A binder for the HicB family antitoxin of a Lactobacillaceae type II toxin-antitoxin system faces a mixed chemical problem. Acidic side chains, nonpolar patches and exposed backbone lie close together, and covering any polar group means compensating for the water it loses.

Target sequence: MTQDQILVYPTIFEKNTDDPSGYYYTVTSPNIDGMVTEGTTRAEAALMAVDAIATMLDGEVYPPAQDPSDWQLAANESIVTLPLT

Starting minibinder, 86 residues: MKFEKILEKLRKKYSDEIVDIVMEIVEEVIKNSPELKKKADKVSPKLWEKFLKELLRQLEEELPSSPKFFERIIVNFLKVAAKKNQ

Backbone model:
């Protein structure tokens, strides 16, 4: 039985600290064309990103999950794998 | 649309051709749908810049897709970006 009940996608969290109002996170994914959202905490950004994954893929053919090990990350970027719900 | 400053930045990094193609599609999507125009008006310039940079980066790295594919991406972005707490 080959069963993937939860699809997951790697995303990139970018911590932006050069804003006069404080710092915030932008979330993108090279795996999901055009996905971008943001949050003022990692938790909020993650919640927004989970919703963005679902919204961006609604009605689409789901792309295969990519291997982010080859992605070139800036010093303020990190990989967070999030579910499609 | 208030994209002039964003476009100046994008044209320094990407070819005018690819930027023009993307912006034509964005403007067509918004022009043809009052609902999408309302959503687009809620999107901050900062979020627009991030989206357009990401879209251009992905387009430049992949073979060109049909305009319909980009229209769907733009529509879905507007749904994401117009949700609460933007």
């Amino acid at each position: 039985m080959t069963q993937d009940q939860i699809l997951v996608y790697p995303t990139i969290f970018e911590k932006n600290t050069d804003d006069p109002s404080g710092y915030y996170y932008t979330v993108t994914s090279p795996n999901i064309d055009g996905m971008v959202t943001e949050g003022t905490t990692r938790a909020e950004a993650a919640l927004m990103a989970v919703d963005a994954i679902a919204t961006m893929l609604d009605g689409e053919v789901y792309p295969p999950a990519q291997d982010p090990s080859d992605w070139q990350l800036a010093a303020n970027e990190s990989i967070v794998t999030l579910p499609l719900t | 649309m208030k994209f002039e400053k964003i476009l100046e930045k994008l044209r320094k990094k990407y070819s005018d051709e690819i930027v023009d193609i993307v912006m034509e599609i964005v403007e067509e999507v918004i022009k043809n749908s009052p609902e999408l125009k309302k959503k687009a008006d809620k999107v901050s310039p900062k979020l627009w810049e991030k989206f357009l940079k990401e879209l251009l980066r992905q387009l430049e790295e992949e073979l060109p897709s049909s305009p319909k594919f980009f229209e769907r991406i733009i529509v879905n972005f507007l749904k994401v970006a117009a949700k609460k707490n933007q």

All structures and binding effects here are computed, and only experiments could confirm them. Every swap is made in the binder, on the best version so far, called the working design.

## Trial 1: Leu47→Trp

Leu47, in binder helix 4, rests against target Val36 and Glu38. What does tryptophan do here?

The variant is predicted to bind worse and is dropped. It cannot be placed reliably on the target, perhaps because the ring fits poorly.

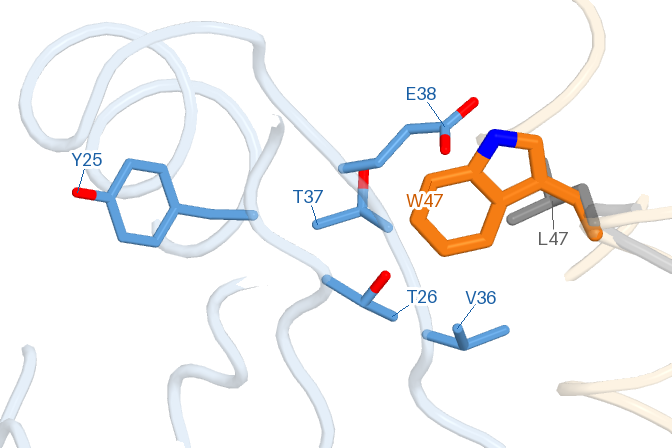
Leu47→Trp overlaid on the earlier pose, with the old side chain gray, the new orange, and target residues including Val36 and Glu38 blue. The close-ups each come from a single predicted structure, whose polar contacts are dashed; the discussion ignores those that don't recur across predictions.

## Trial 2: Phe69→Arg

Phe69, in binder helix 5, lies against target Asp33. How does arginine compare?

The modelled interface improves, and the swap is kept. Arg69 forms a salt bridge with target Asp33, probably suiting the carboxylate better than a nonpolar ring does. The gain comes despite losses elsewhere, including binder Lys46's bridge to target Asp19.

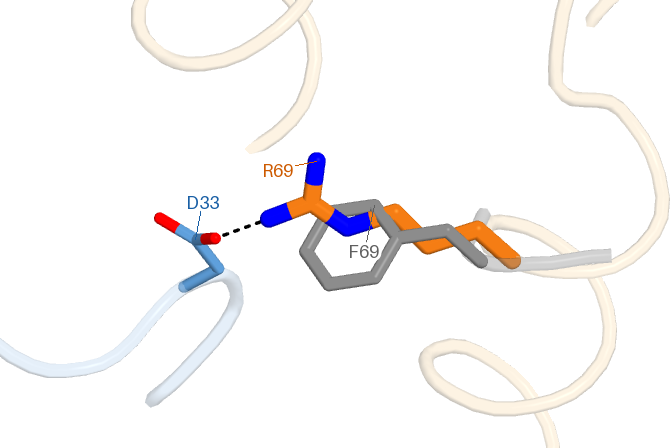
Phe69→Arg beside target Asp33.

## Trial 3: Lys46→Arg and Ile74→Val

Lys46 in helix 4 now touches only target Tyr24, while Ile74 in helix 5 has no lasting contact. Do these conservative swaps matter?

The pair is computed to be favorable, and both are carried forward. Arg46 keeps target Tyr24 and bridges to target Asp19 and Glu38, while Val74 stays out of steady contact. Arginine's broad charged group may help, but neither swap is tested alone.

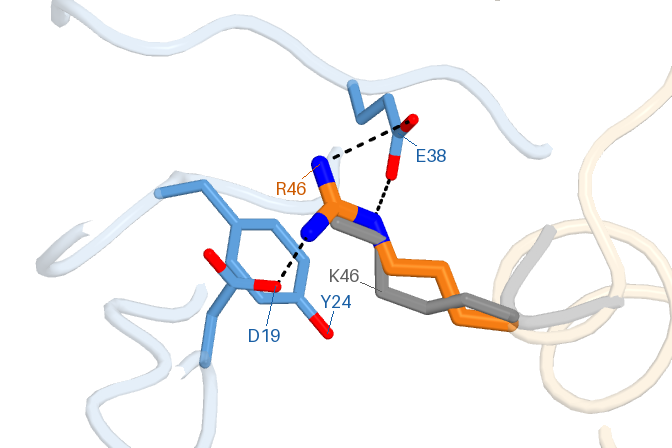
Lys46→Arg with target Asp19, Tyr24 and Glu38.

## Trial 4: Asn76→Asp

Asn76 in helix 5 touches target Met56 and hydrogen-bonds to its backbone. What follows when amide becomes acid?

Predicted to bind better, this becomes the working design. Asp76 sits against target Thr55 and Met56. Although some contacts disappear, binder Arg72 gains hydrogen bonds to the target backbone at Thr55, Met56 and Asp58. The acid may position this arginine, one helical turn away.

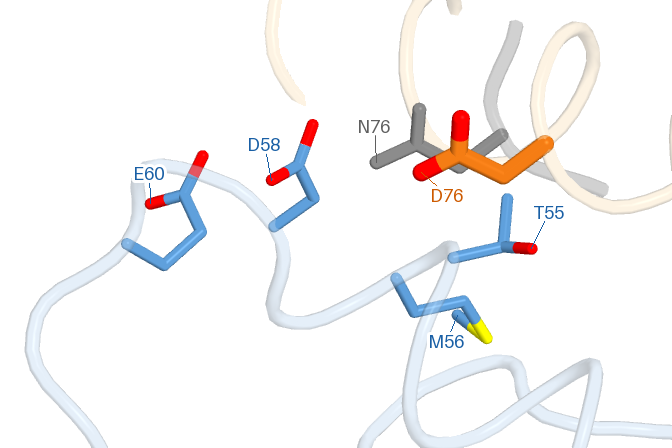
Asn76→Asp with target Thr55, Met56, Asp58 and Glu60.

## Trial 5: Arg46→Gln and Glu54→Asn

Arg46 engages target Asp19, Glu38 and Tyr24, and Glu54, further along helix 4, meets target Thr28 and Val36. What if both become neutral amides?

The modelled interface deteriorates sharply, so neither stays. The binder sits differently, with Gln46 disengaged and Asn54 touching target Met56 and hydrogen-bonding to the target's Val36 backbone. Losing the salt bridges could contribute, though the swaps' effects cannot be separated.

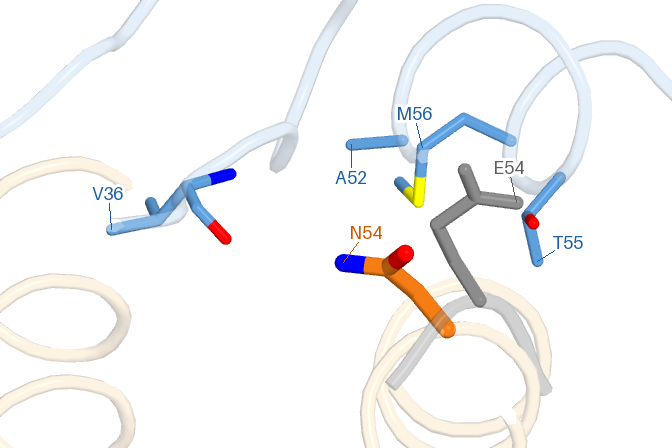
Glu54→Asn near target Val36 and Met56, with the old binder overlaid on the new pose.

## Trial 6: Phe70→Ile

Phe70 in helix 5 has no consistent target partner. What does isoleucine change?

The swap is computed to be favorable and joins the working design. Ile70 also lacks a partner, although binder Arg72 gains packing against target Glu60. The contacts offer no direct explanation.

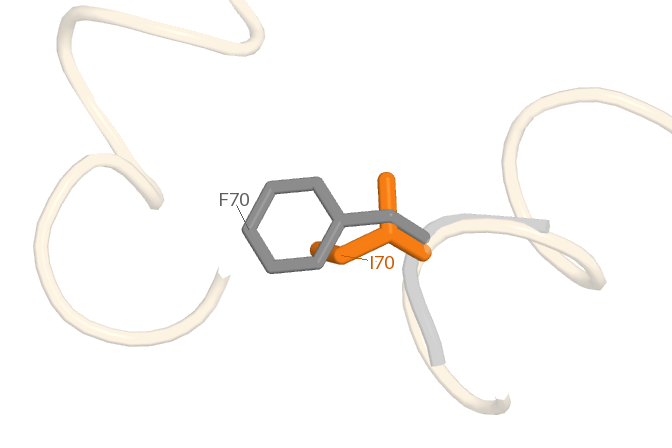
Phe70→Ile, with no target residue near enough to draw.

## Trial 7: Phe51→Ile and Val80→Ile

Phe51 in helix 4 touches target Val36, and Val80 in helix 5 meets target Asp51, Ala52 and Thr55. How does isoleucine fare at both?

This variant is predicted to bind far worse and is discarded. No dependable bound arrangement emerges. Altered nonpolar shape may be responsible, at either position or both.

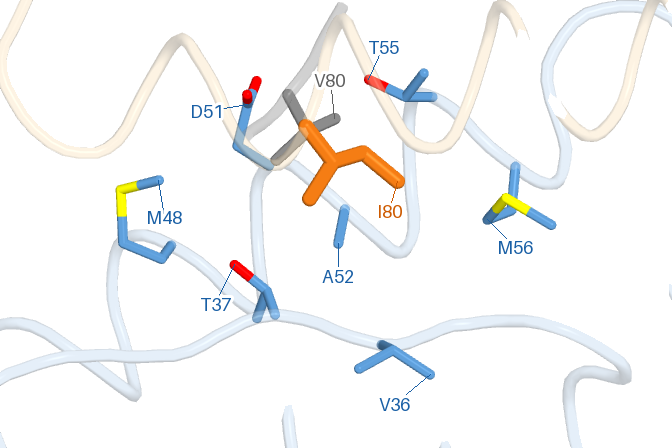
Val80→Ile among target residues including Asp51, Ala52 and Thr55.

## Trial 8: Leu47→Phe

Leu47 now contacts only target Glu38. What happens with phenylalanine?

The swap is computed to be strongly unfavorable, so leucine remains. Phe47 spans target Val36, Thr37 and Glu38, but binder Arg72 loses its bonds to the target backbone at Thr55 and Met56. Taken with the tryptophan trial, this suggests that aromatic bulk here disturbs the binder's seating.

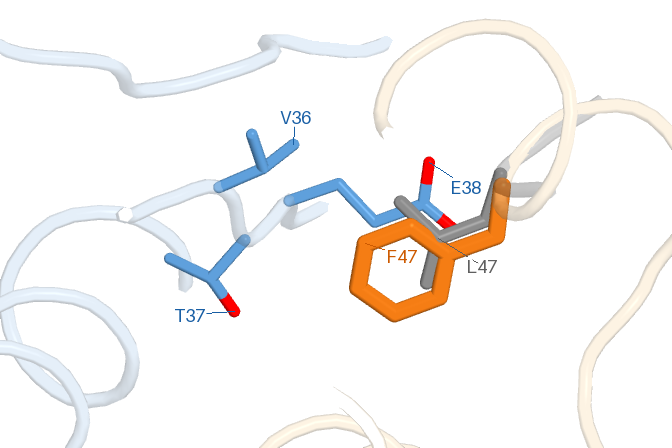
Leu47→Phe beside target Val36, Thr37 and Glu38.

## Trial 9: Val80→Tyr

Val80 leans on the target helix at Asp51, Ala52 and Thr55. What does a much larger tyrosine do?

Predicted binding is essentially unchanged, and valine stays. Tyr80 touches target Val36, Thr37, Ala52, Thr55 and Met56 and hydrogen-bonds to that valine's backbone. Binder Arg72 loses its bond to target Thr55, so gains and losses may cancel.

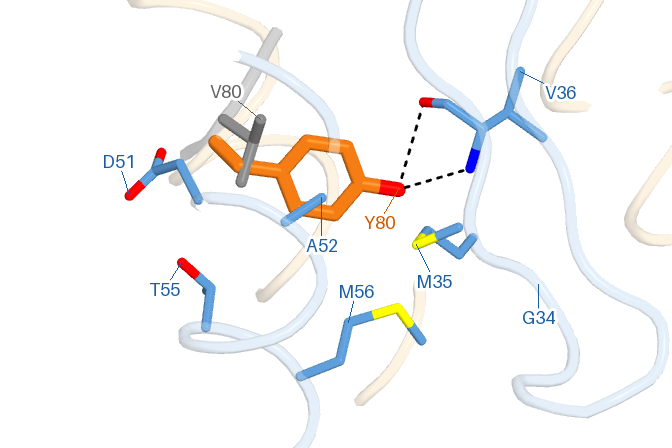
Val80→Tyr among target residues including Val36, Ala52, Thr55 and Met56.

## Trial 10: Glu54→Ser and Gln58→Tyr

Glu54 lies across target Thr28 and Val36, while Gln58, also in helix 4, hydrogen-bonds to the target backbone at Ser29 and Gly34. What comes of shrinking one and enlarging the other?

The modelled interface deteriorates greatly, and both swaps are dropped. Ser54 only grazes target Gly34 and Met35, and Tyr58 rests on target Asp33 without the backbone bonds. Either loss could matter.

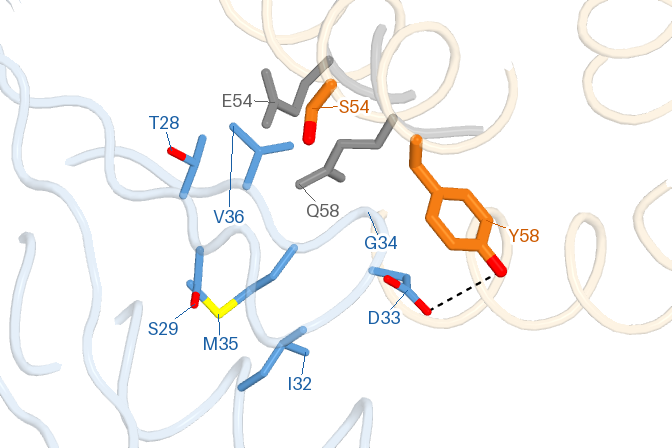
Gln58→Tyr and Glu54→Ser near target Thr28, Ser29, Asp33, Gly34 and Val36.

## Trial 11: Gln58→Val

What if only Gln58, with its bonds to target Ser29 and Gly34, is replaced, this time by valine?

The design is predicted to bind worse, so glutamine stays. Val58 touches target Asp33, which loses contact with binder Leu59 and now lies near the like-charged binder Glu62. Valine's side chain cannot hydrogen-bond, which likely explains part of the cost.

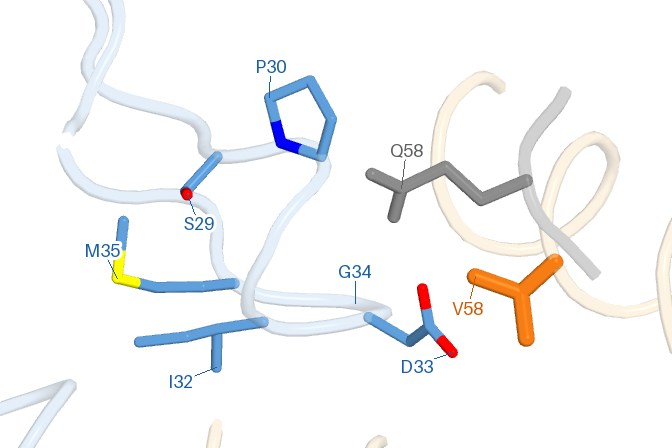
Gln58→Val near target Ser29, Asp33 and Gly34.

## Trial 12: Ile73→Tyr

Ile73 in helix 5 nestles against target Gly34 and Met56. How does tyrosine compare?

It is computed to be unfavorable and is not kept. Tyr73 retains both contacts and adds target Asp33, but binder Arg69 loses its bridge to that aspartate. The ring may intrude on the charge pair.

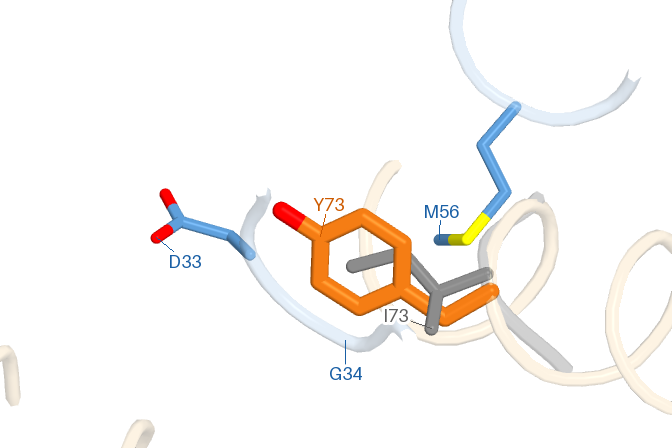
Ile73→Tyr with target Asp33, Gly34 and Met56.

## Trial 13: Arg46→Leu and Asp76→Ser

Arg46 contacts target Asp19, Glu38 and Tyr24, and Asp76 adjoins target Thr55 and Met56. What does removing both binder charges do?

Predicted binding is far worse, leaving the working design unchanged. In a shifted pose, Leu46 finds no stable partner and Ser76 merely brushes target Val36. The binder may have lost support on both helices, though each swap's share is unknown.

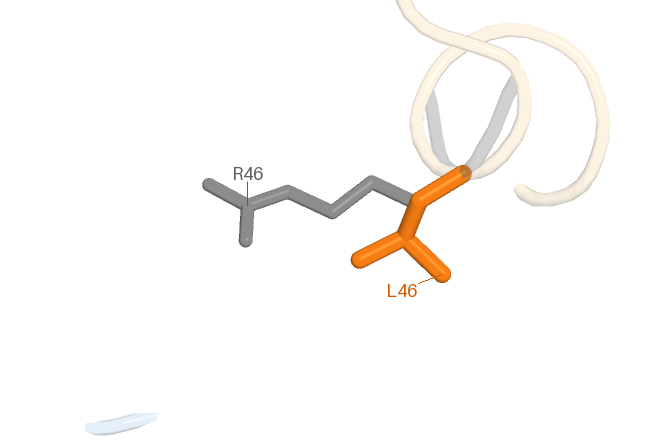
Arg46→Leu with the old binder overlaid on the new pose and no target residue within drawing range.

## Trial 14: Ile73→Gln

Ile73 still touches target Gly34 and Met56. What about a flexible, polar glutamine?

The modelled interface deteriorates, and isoleucine is retained. Gln73 touches only target Gly34, and binder Gln58 loses its bonds to the target backbone. Both replacements at 73 disturb other contacts, suggesting that a compact nonpolar residue fits best.

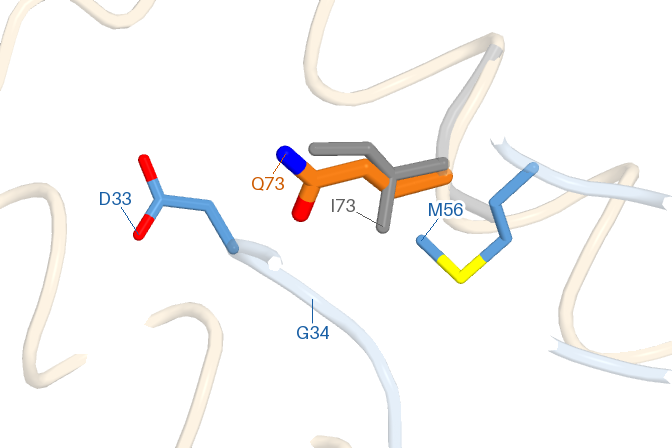
Ile73→Gln with target Asp33, Gly34 and Met56.

## Trial 15: Arg46→Leu and Arg72→Gln

Arg46 bridges target Asp19 and Glu38. Arg72 pairs with target Glu60 and bonds to the target backbone at Thr55, Met56 and Asp58. What if both are exchanged?

The pair is computed to be highly unfavorable and is set aside. Leu46 keeps only target Tyr24, and Gln72 holds no persistent contact. The lost polar interactions probably explain this, although neither arginine's role is isolated.

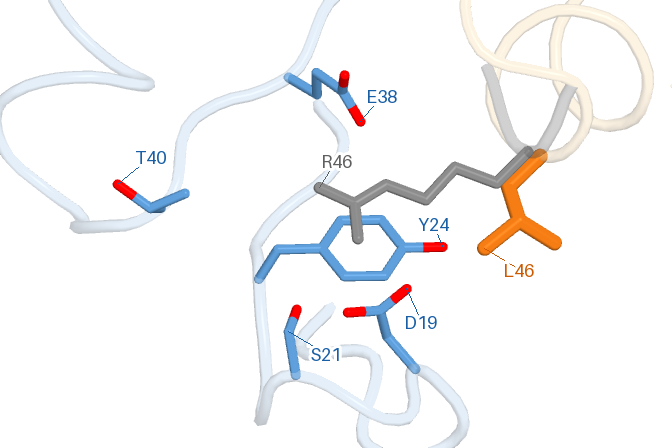
Arg46→Leu near target Asp19, Tyr24 and Glu38.

## Trial 16: Phe51→Met

Phe51 rests on target Val36. How does methionine, also nonpolar, fare?

The variant is predicted to bind far worse, so phenylalanine stays. Met51 still touches target Val36, but binder Glu54 shifts from target Thr28 to Gly34, and binder Gln58 loses its bonds to the target backbone. The rigid ring may keep these neighbors aligned.

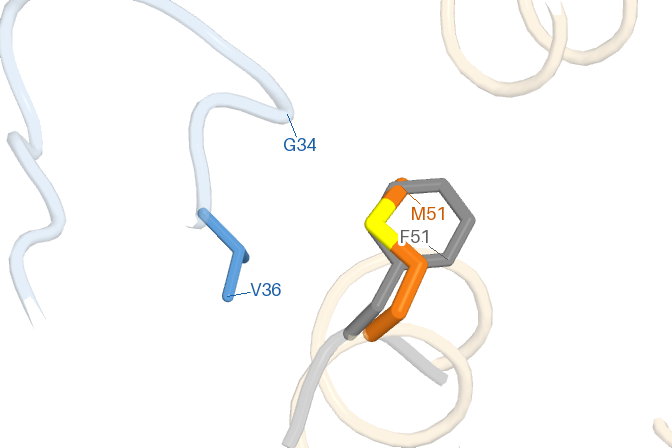
Phe51→Met beside target Gly34 and Val36.

## What the predictions favor

The best design carries Lys46→Arg, Phe69→Arg, Phe70→Ile, Ile74→Val and Asn76→Asp. It is predicted to bind far better than the start, with a confidently modelled interface.

Its sequence: MKFEKILEKLRKKYSDEIVDIVMEIVEEVIKNSPELKKKADKVSPRLWEKFLKELLRQLEEELPSSPKRIERIVVDFLKVAAKKNQ

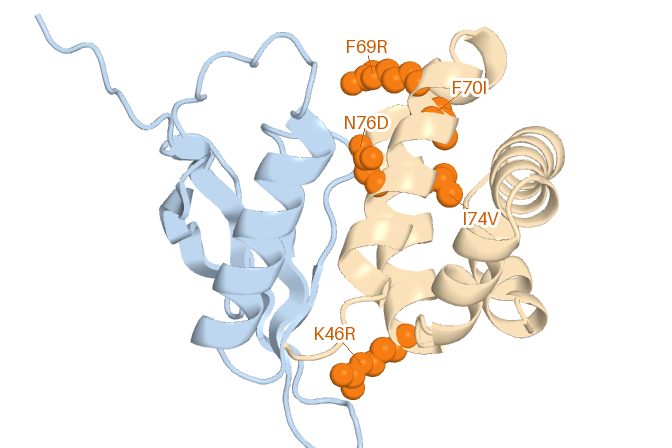
The whole final complex, with the target pale blue, the binder pale orange and the changed side chains as orange spheres.

The predictions favor positive binder residues facing the target's acids: Arg46 for target Asp19 and Glu38, Arg69 for target Asp33, and Arg72 for target Glu60 and nearby backbone. Binder Lys50 and Lys83, never varied, pair with target Glu14 and Asp51, respectively.

Elsewhere on the binder, they favor aliphatic Leu47 and Ile73, aromatic Phe51, the backbone-binding amide of Gln58, and Asp76 beside Arg72. Ile70 seems to help indirectly, and position 80 accepts valine or tyrosine. They argue against aromatic rings at 47 or 73, glutamine at 73, giving up the ring at 51 or the amide at 58, and combinations that remove the interface arginines.